An aspartate lying among tryptophans and other hydrophobic side chains marks the binding site on this target, a nuclear transport factor 2 family protein from Actinomycetes. The binder is a nanobody of 124 residues, numbered sequentially rather than by an antibody convention. All structures and binding changes are computed from predicted interfaces, not measured.

Target sequence: MLEHVPDLTFELVSLRVGEDFWVVQWKVTGTSASGAGVNVDLADFVLVENGAVKEKHSYVDGVAMQAALAPAEGAS

Starting nanobody: QVQLVESGGGLVQAGGSLRLSCAASGRLSSNTLMGWFRQAPGKEREFVAAILLLDDSTYYADSVKGRFTISRDNAKNTVYLQMNSLKPEDTAVYYCAALDLLLISLGRPDADYWGQGTQVTVSS

Predicted structure:
């Protein structure tokens, strides 16, 4: 991922905290290798056990990510 | 490197109050969730309260809502847990934690830091 978008930036959009987990939403922005703007939503579900991360499940807008990583479109 | 130092634990009667402090040495990103977990004997370590350094939003476990208040010094790098209306069930070792949410999301090392813990004992 970082190899394709070296200027990738994460903006924290929201955070929900439970007793043994949190869900964090990131807005991921940057410029793809083709010069297209990257603007993708990402959510992480993080389960915590005994003070440590036990599981992390990441959910990304696959259509937006696929479009951002595709070859340039309509470029000269 | 970040080091966390807790203070303020001790013995208190039921219904009493204590104030815990946690001072961080080193740099913490604004994406850091800083707060407290606790562990009673024979139980898993559980979340108590946290404050997000980005915007000072606060989060509490249901068992402490209305009784505990987390806050941060304007000078930064120190968080406080005001514990009121204490019950014997609050008896535990309280650990300060600083969790860099971005580094955890990225799976990077050095994403979380923990203090040594401070004992809180609530007698009946």
């Amino acid at each position: 991922m970082l190899e394709h978008v070296p200027d990738l930036t994460f903006e924290l959009v929201s955070l929900r905290v439970g007793e043994d987990f949190w869900v964090v939403q990131w807005k991921v922005t940057g410029t793809s290798a083709s010069g297209a703007g990257v603007n993708v939503d990402l959510a992480d579900f993080v389960l915590v056990e005994n003070g440590a991360v036990k599981e992390k499940h990441s959910y990304v807008d696959g259509v937006a990510m696929q479009a951002a990583l595709a070859p340039a479109e309509g470029a000269s | 490197q970040v080091q966390l130092v807790e203070s303020g634990g001790g013995l208190v009667q039921a219904g009493g109050s204590l104030r815990l402090s946690c001072a961080a040495s080193g740099r913490l990103s604004s994406n850091t969730l800083m707060g407290w977990f606790r562990q009673a004997p024979g139980k898993e370590r559980e979340f108590v309260a946290a404050i997000l350094l980005l915007d000072d939003s606060t989060y509490y476990a249901d068992s402490v809502k209305g009784r505990f208040t987390i806050s941060r010094d304007n000078a930064k790098n120190t968080v406080y847990l005001q514990m009121n209306s204490l019950k014997p069930e609050d008896t535990a070792v309280y650990y300060c934690a600083a969790l860099d949410l971005l580094l955890i999301s990225l799976g990077r090392p050095d994403a979380d830091y923990w203090g040594q813990g401070t004992q809180v004992t609530v007698s009946s």

The site consists mostly of β-strands. In the starting model, the nanobody's CDR3 covers target Phe10, Trp22, Trp26 and Asp44, CDR2 lies over Leu12, Leu15 and Val17, and the framework reaches the loop carrying Asn50 and Gly51. All mutations are in the nanobody. Each mutant is compared with the reference, the best design up to that point.

Tyr59 to Phe alters a CDR2 residue that rests on target Leu15 and Val17. The mutant is predicted to bind better and becomes the reference. The ring keeps both partners, and shedding the hydroxyl probably suits their nonpolar surface. An unfavorable approach of binder Glu46 to target Glu19 also disappears.

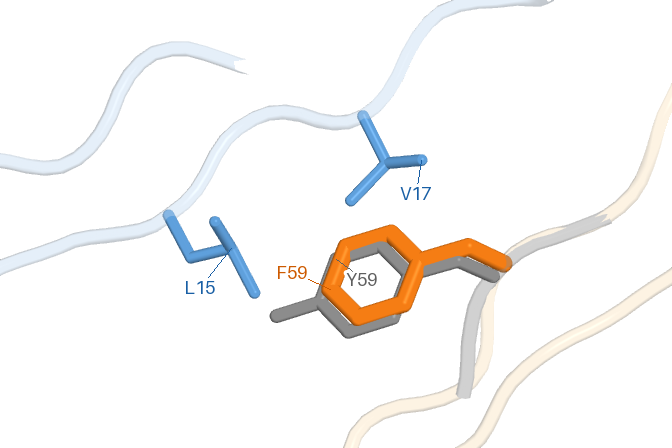
Tyr59 to Phe beside target Leu15 and Val17, with the old side chain gray, the new one orange and target residues blue. Each close-up shows one of several predicted models, with close polar atoms joined by dashes; a bond that most other predictions lack is treated as absent in the text.

In CDR3, Ser105 to His replaces a residue that hydrogen bonds to target Trp26 and Asp44, touches the Trp26 ring and makes a backbone hydrogen bond to Lys56. The modelled interface improves, and His105 joins Phe59 in the reference. Histidine gives up Trp26 but keeps the bonds to Asp44 and Lys56, while packing against Phe10, Leu42 and Asp44. Its ring plausibly fills more space than serine while still offering the carboxylate a donor.

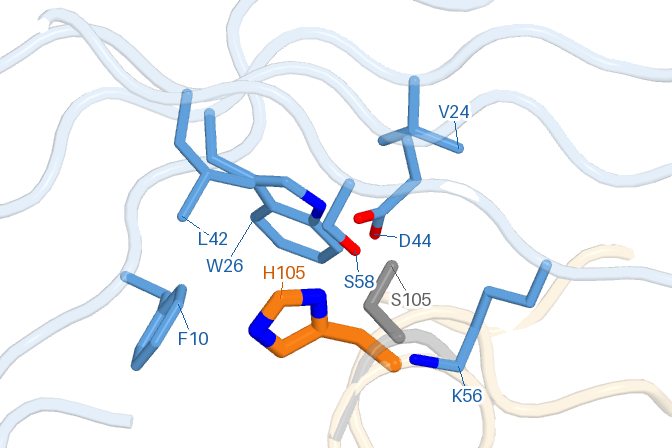
Ser105 to His among target Phe10, Trp26, Leu42, Asp44 and Lys56.

Leu33 to Phe enlarges a CDR1 side chain that contacts target Leu15. This mutant scores below the reference. The ring reaches Val17 and Trp22 as well, but framework contacts with target Asn50 and Glu19 are lost, suggesting that the added bulk shifts the nanobody.

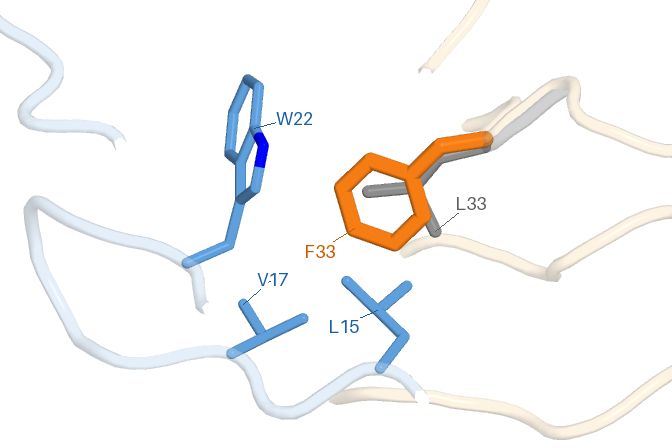
Leu33 to Phe near target Leu15, Val17 and Trp22.

Leu102 to Ile changes the shape of a CDR3 residue lying against target Phe10 and Trp26. The result is a large predicted loss. Both aromatic partners remain, but framework contacts around target Asn50 and Gly51 rearrange, and binder Glu46 again nears Glu19. Branching next to the backbone may alter how the loop seats the nanobody.

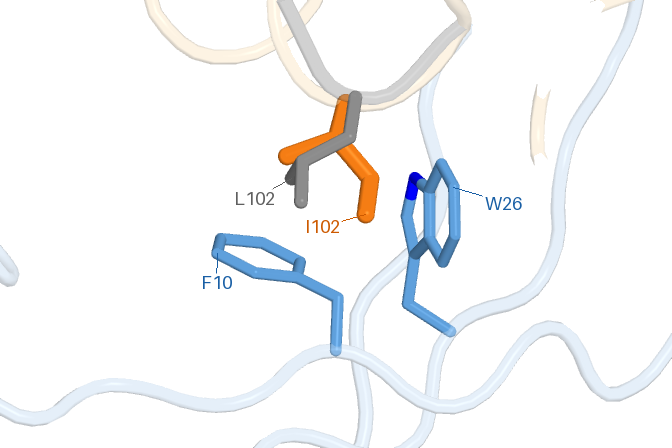
Leu102 to Ile against target Phe10 and Trp26.

His105 to Tyr exchanges the ring that packs against target Phe10 and Leu42 and hydrogen bonds to Asp44. The mutant is predicted to bind much more weakly. Tyrosine keeps the packing and the backbone bond to Lys56 but loses the hydrogen bond to Asp44. Its longer side chain probably puts the donor in the wrong place for the carboxylate.

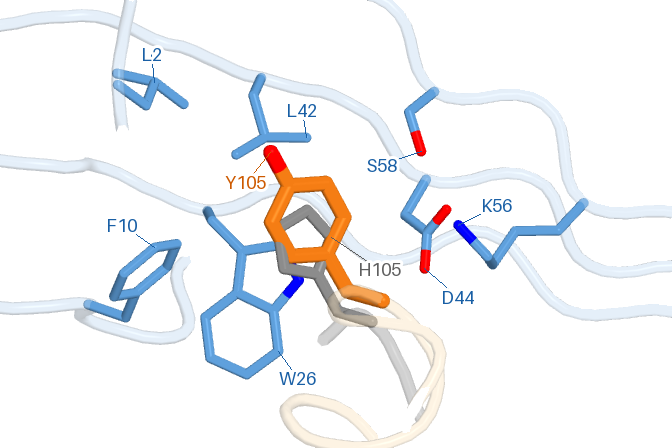
His105 to Tyr near target Phe10, Leu42, Asp44 and Lys56.

Phe59 to Asp puts a charge in place of the ring covering target Leu15 and Val17. It scores far below the reference. No reliable binding arrangement emerges, so the new contacts are unknown, but burying a carboxylate against these hydrocarbon side chains would be costly.

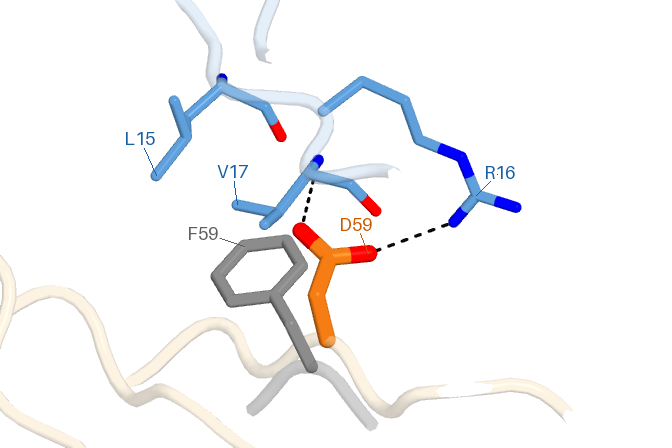
Phe59 to Asp by target Leu15, Arg16 and Val17.

Ile104 to Leu moves the branch point of a CDR3 side chain that touches target Trp22. The modelled interface deteriorates. Leucine retains Trp22 and also reaches Val53, so the contacts alone do not account for the loss.

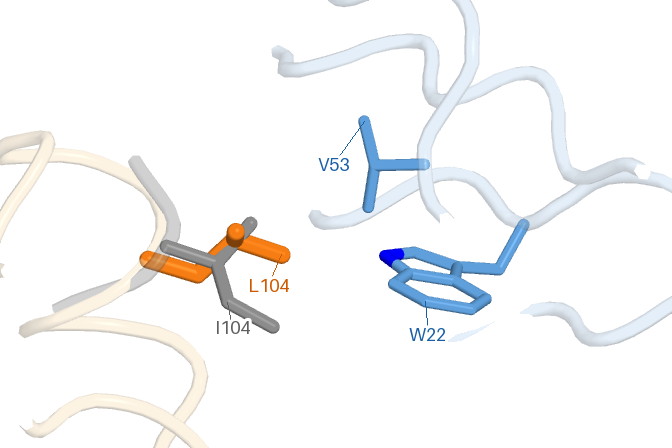
Ile104 to Leu with target Trp22 and Val53.

Leu106 to Ile concerns a CDR3 residue that has no persistent target contact in the reference. The mutant is predicted to bind worse. Isoleucine makes no lasting contact either, and any effect may be indirect, through the conformation of the loop beside His105.

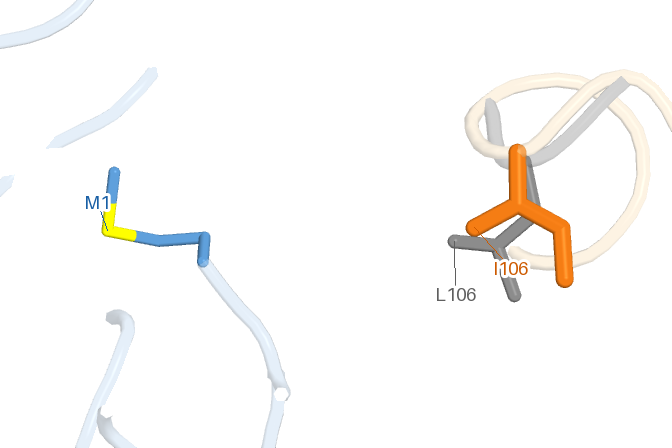
Leu106 to Ile, shown with target Met1.

His105 to Trp places a larger ring where histidine meets target Phe10, Leu42 and Asp44. A large predicted loss follows. The complex cannot be modelled with confidence. Although tryptophan has a donor nitrogen, it is probably too bulky for this space, consistent with the tyrosine result.

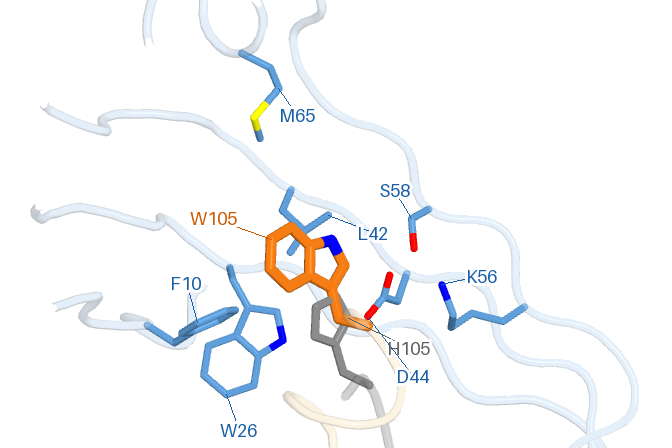
His105 to Trp among target Phe10, Trp26, Leu42 and Asp44.

Leu33 to Val shortens the CDR1 contact with target Leu15. This design is predicted to bind more weakly. Valine still touches Leu15, but binder Leu52 no longer does, and other contacts shift. With phenylalanine also unfavorable, leucine appears to have a size that suits the neighboring packing.

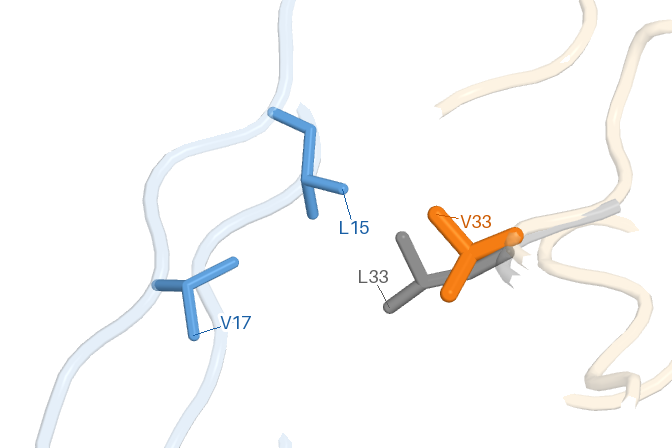
Leu33 to Val near target Leu15 and Val17.

Leu52 to Val trims a CDR2 side chain that spans target Leu12 and Leu15. The modelled interface deteriorates sharply. Valine contacts only Leu15 and is apparently too short to bridge the pair.

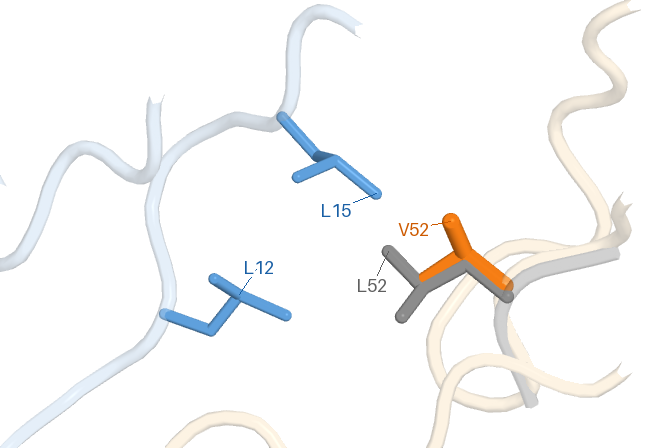
Leu52 to Val beside target Leu12 and Leu15.

His105 to Asp introduces an acid at the position that hydrogen bonds to target Asp44 and packs against Phe10 and Leu42. The mutant is predicted to bind far worse. Aspartate forms a hydrogen bond to Trp26 and keeps the backbone bond to Lys56, but it leaves Phe10 and Leu42 and sits close to Asp44. Charge repulsion and lost packing probably outweigh the new bond.

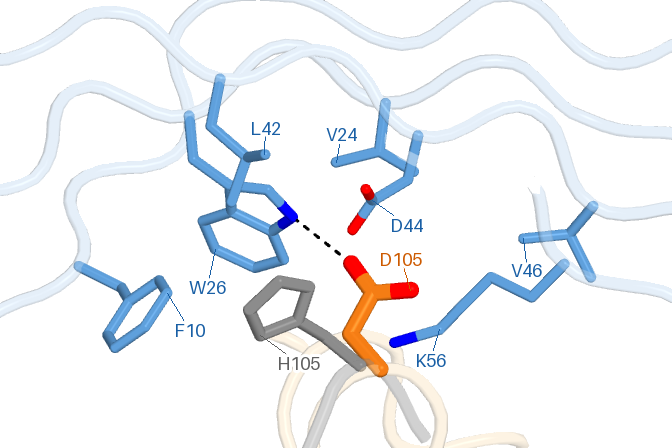
His105 to Asp near target Phe10, Trp26, Leu42, Asp44 and Lys56.

Leu52 to Ile keeps the volume of the residue bridging target Leu12 and Leu15 but changes its branching. It scores below the reference, though by less than valine does. Isoleucine touches both leucines, which may explain the smaller penalty; the remaining loss presumably reflects a poorer fit of shapes.

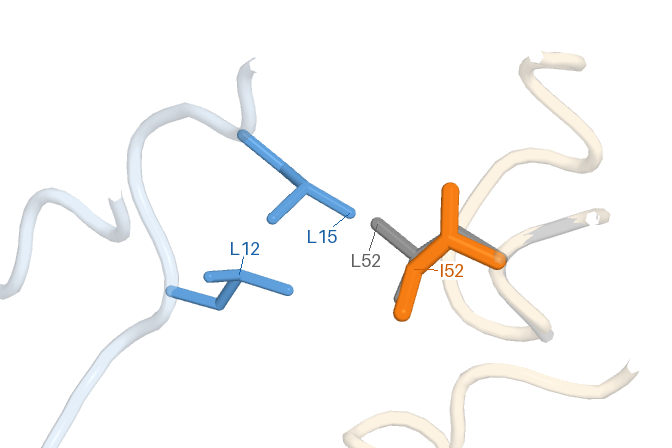
Leu52 to Ile with target Leu12 and Leu15.

Leu52 to Tyr brings an aromatic ring to the same contact with target Leu12 and Leu15. The predicted loss is large. Tyrosine touches only Leu12, binder Leu54 loses its own contact with Leu12, and framework hydrogen bonds to target Asn50 and Glu19 disappear. The ring seems too large to fit without displacing its surroundings.

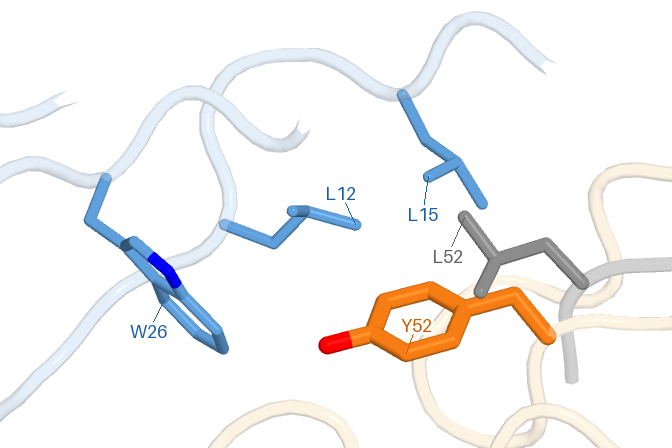
Leu52 to Tyr near target Leu12, Leu15 and Trp26.

Phe59 to Leu substitutes an aliphatic side chain for the ring on target Leu15 and Val17. The mutant scores far below the reference. As with aspartate, no dependable model of the complex results. Hydrophobicity alone therefore seems insufficient here, and the broad, flat face shared by phenylalanine and tyrosine may be what matters.

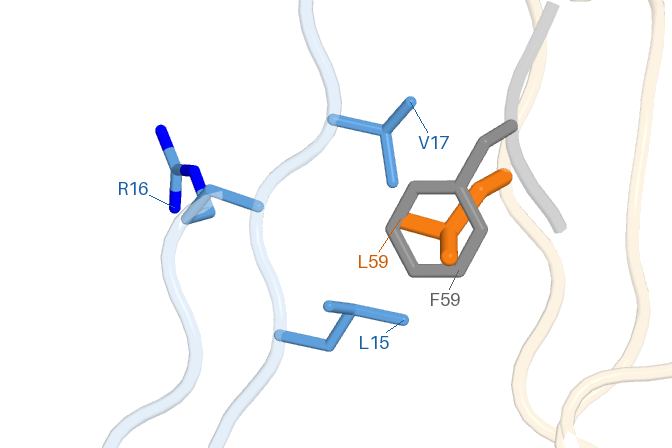
Phe59 to Leu by target Leu15, Arg16 and Val17.

Leu101 to Met alters a central CDR3 residue that contacts target Leu15, Trp22, Val24 and Trp26. Binding is predicted to be weaker. Methionine keeps the tryptophans and reaches Leu12 but leaves Leu15 and Val24. Its unbranched chain probably fills this hollow less snugly.

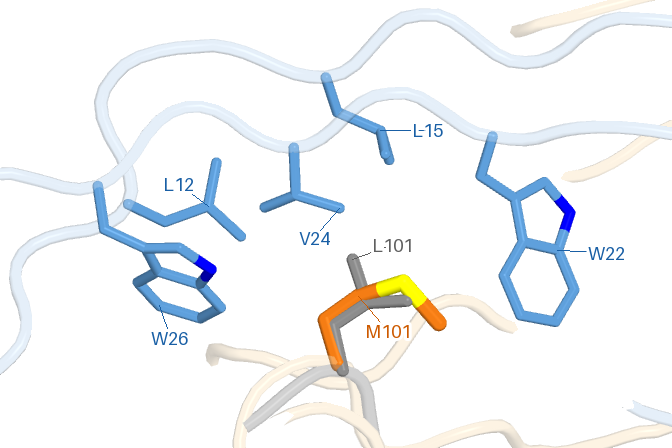
Leu101 to Met among target Leu12, Leu15, Trp22, Val24 and Trp26.

Leu52 to Arg sets a long, charged side chain where leucine lies on target Leu12 and Leu15. The mutant is predicted to bind much worse. Its placement on the target is uncertain, and a likely cause is that these leucines offer the guanidinium group no polar partner.

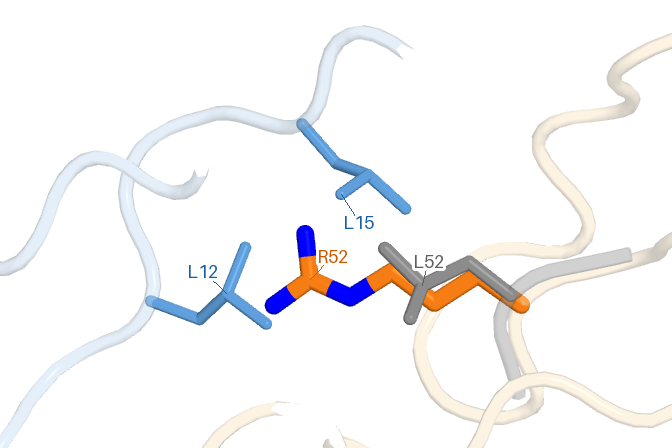
Leu52 to Arg, laid onto the reference pose beside target Leu12 and Leu15.

Leu99 to Tyr changes a CDR3 residue that packs against target Trp22. The outcome is a predicted gain, and this mutant becomes the reference. Tyrosine keeps Trp22 and adds a hydrogen bond to the backbone of Gly51, probably benefiting from a ring and a polar tip in one side chain. Binder Leu33 also gains contact with Trp22, and binder Glu44 no longer sits near target Glu49, although a backbone bond between binder Asp62 and target Glu19 is lost.

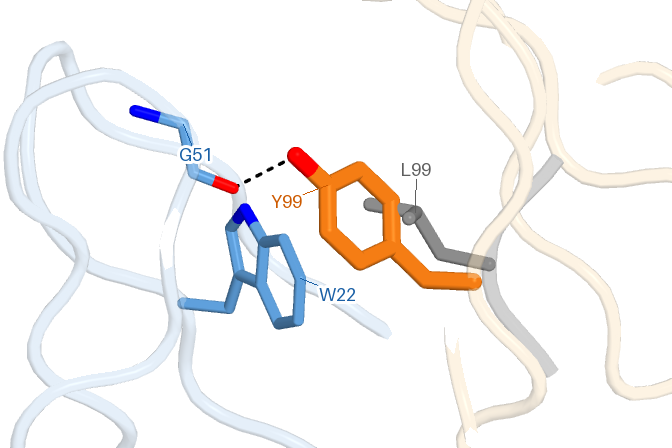
Leu99 to Tyr with target Trp22 and Gly51.

Leu101 to Pro constrains the CDR3 backbone at the residue touching target Leu15, Trp22, Val24 and Trp26. The modelled interface deteriorates relative to the Tyr99 reference. Proline retains only Leu15 and Trp26, while binder Asn31 loses Trp26 and Phe59 loses Leu15. As with methionine, less complete filling of the hollow is a plausible cause, perhaps compounded by a change in loop shape.

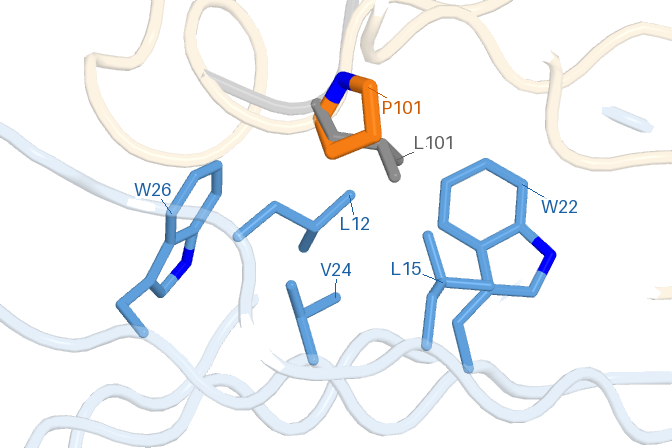
Leu101 to Pro among target Leu12, Leu15, Trp22, Val24 and Trp26.

The best design overall carries Tyr59 to Phe, Ser105 to His and Leu99 to Tyr. It is predicted to bind far more tightly than the starting nanobody, with moderate confidence in the modelled interface.

Final nanobody: QVQLVESGGGLVQAGGSLRLSCAASGRLSSNTLMGWFRQAPGKEREFVAAILLLDDSTFYADSVKGRFTISRDNAKNTVYLQMNSLKPEDTAVYYCAAYDLLLIHLGRPDADYWGQGTQVTVSS

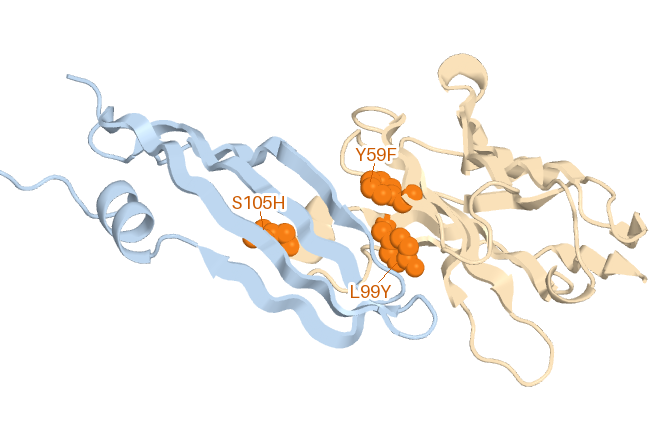
The whole final complex, with the target pale blue, the nanobody pale orange and the side chains that differ from the start as orange spheres.

For this target, the predictions favor closely fitted hydrophobic packing with well-placed polar groups. On the strand bearing target Leu12, Leu15 and Val17, they favor binder leucines at 33 and 52 and an aromatic ring at 59, preferably phenylalanine. Across target Phe10, Trp22, Val24 and Trp26, they favor leucines at 101 and 102 and isoleucine at 104. The preferred polar contacts come from rings that also pack: histidine at 105, bonding to target Asp44, and tyrosine at 99, resting on Trp22 and bonding to the Gly51 backbone.

The predictions disfavor charges against the hydrophobic strand, an acid beside target Asp44, rings larger than histidine at 105, and shorter or bulkier side chains at 33 and 52. Even exchanges between leucine and isoleucine bring predicted losses at 52, 102, 104 and 106, so side-chain shape appears to matter along with hydrophobicity.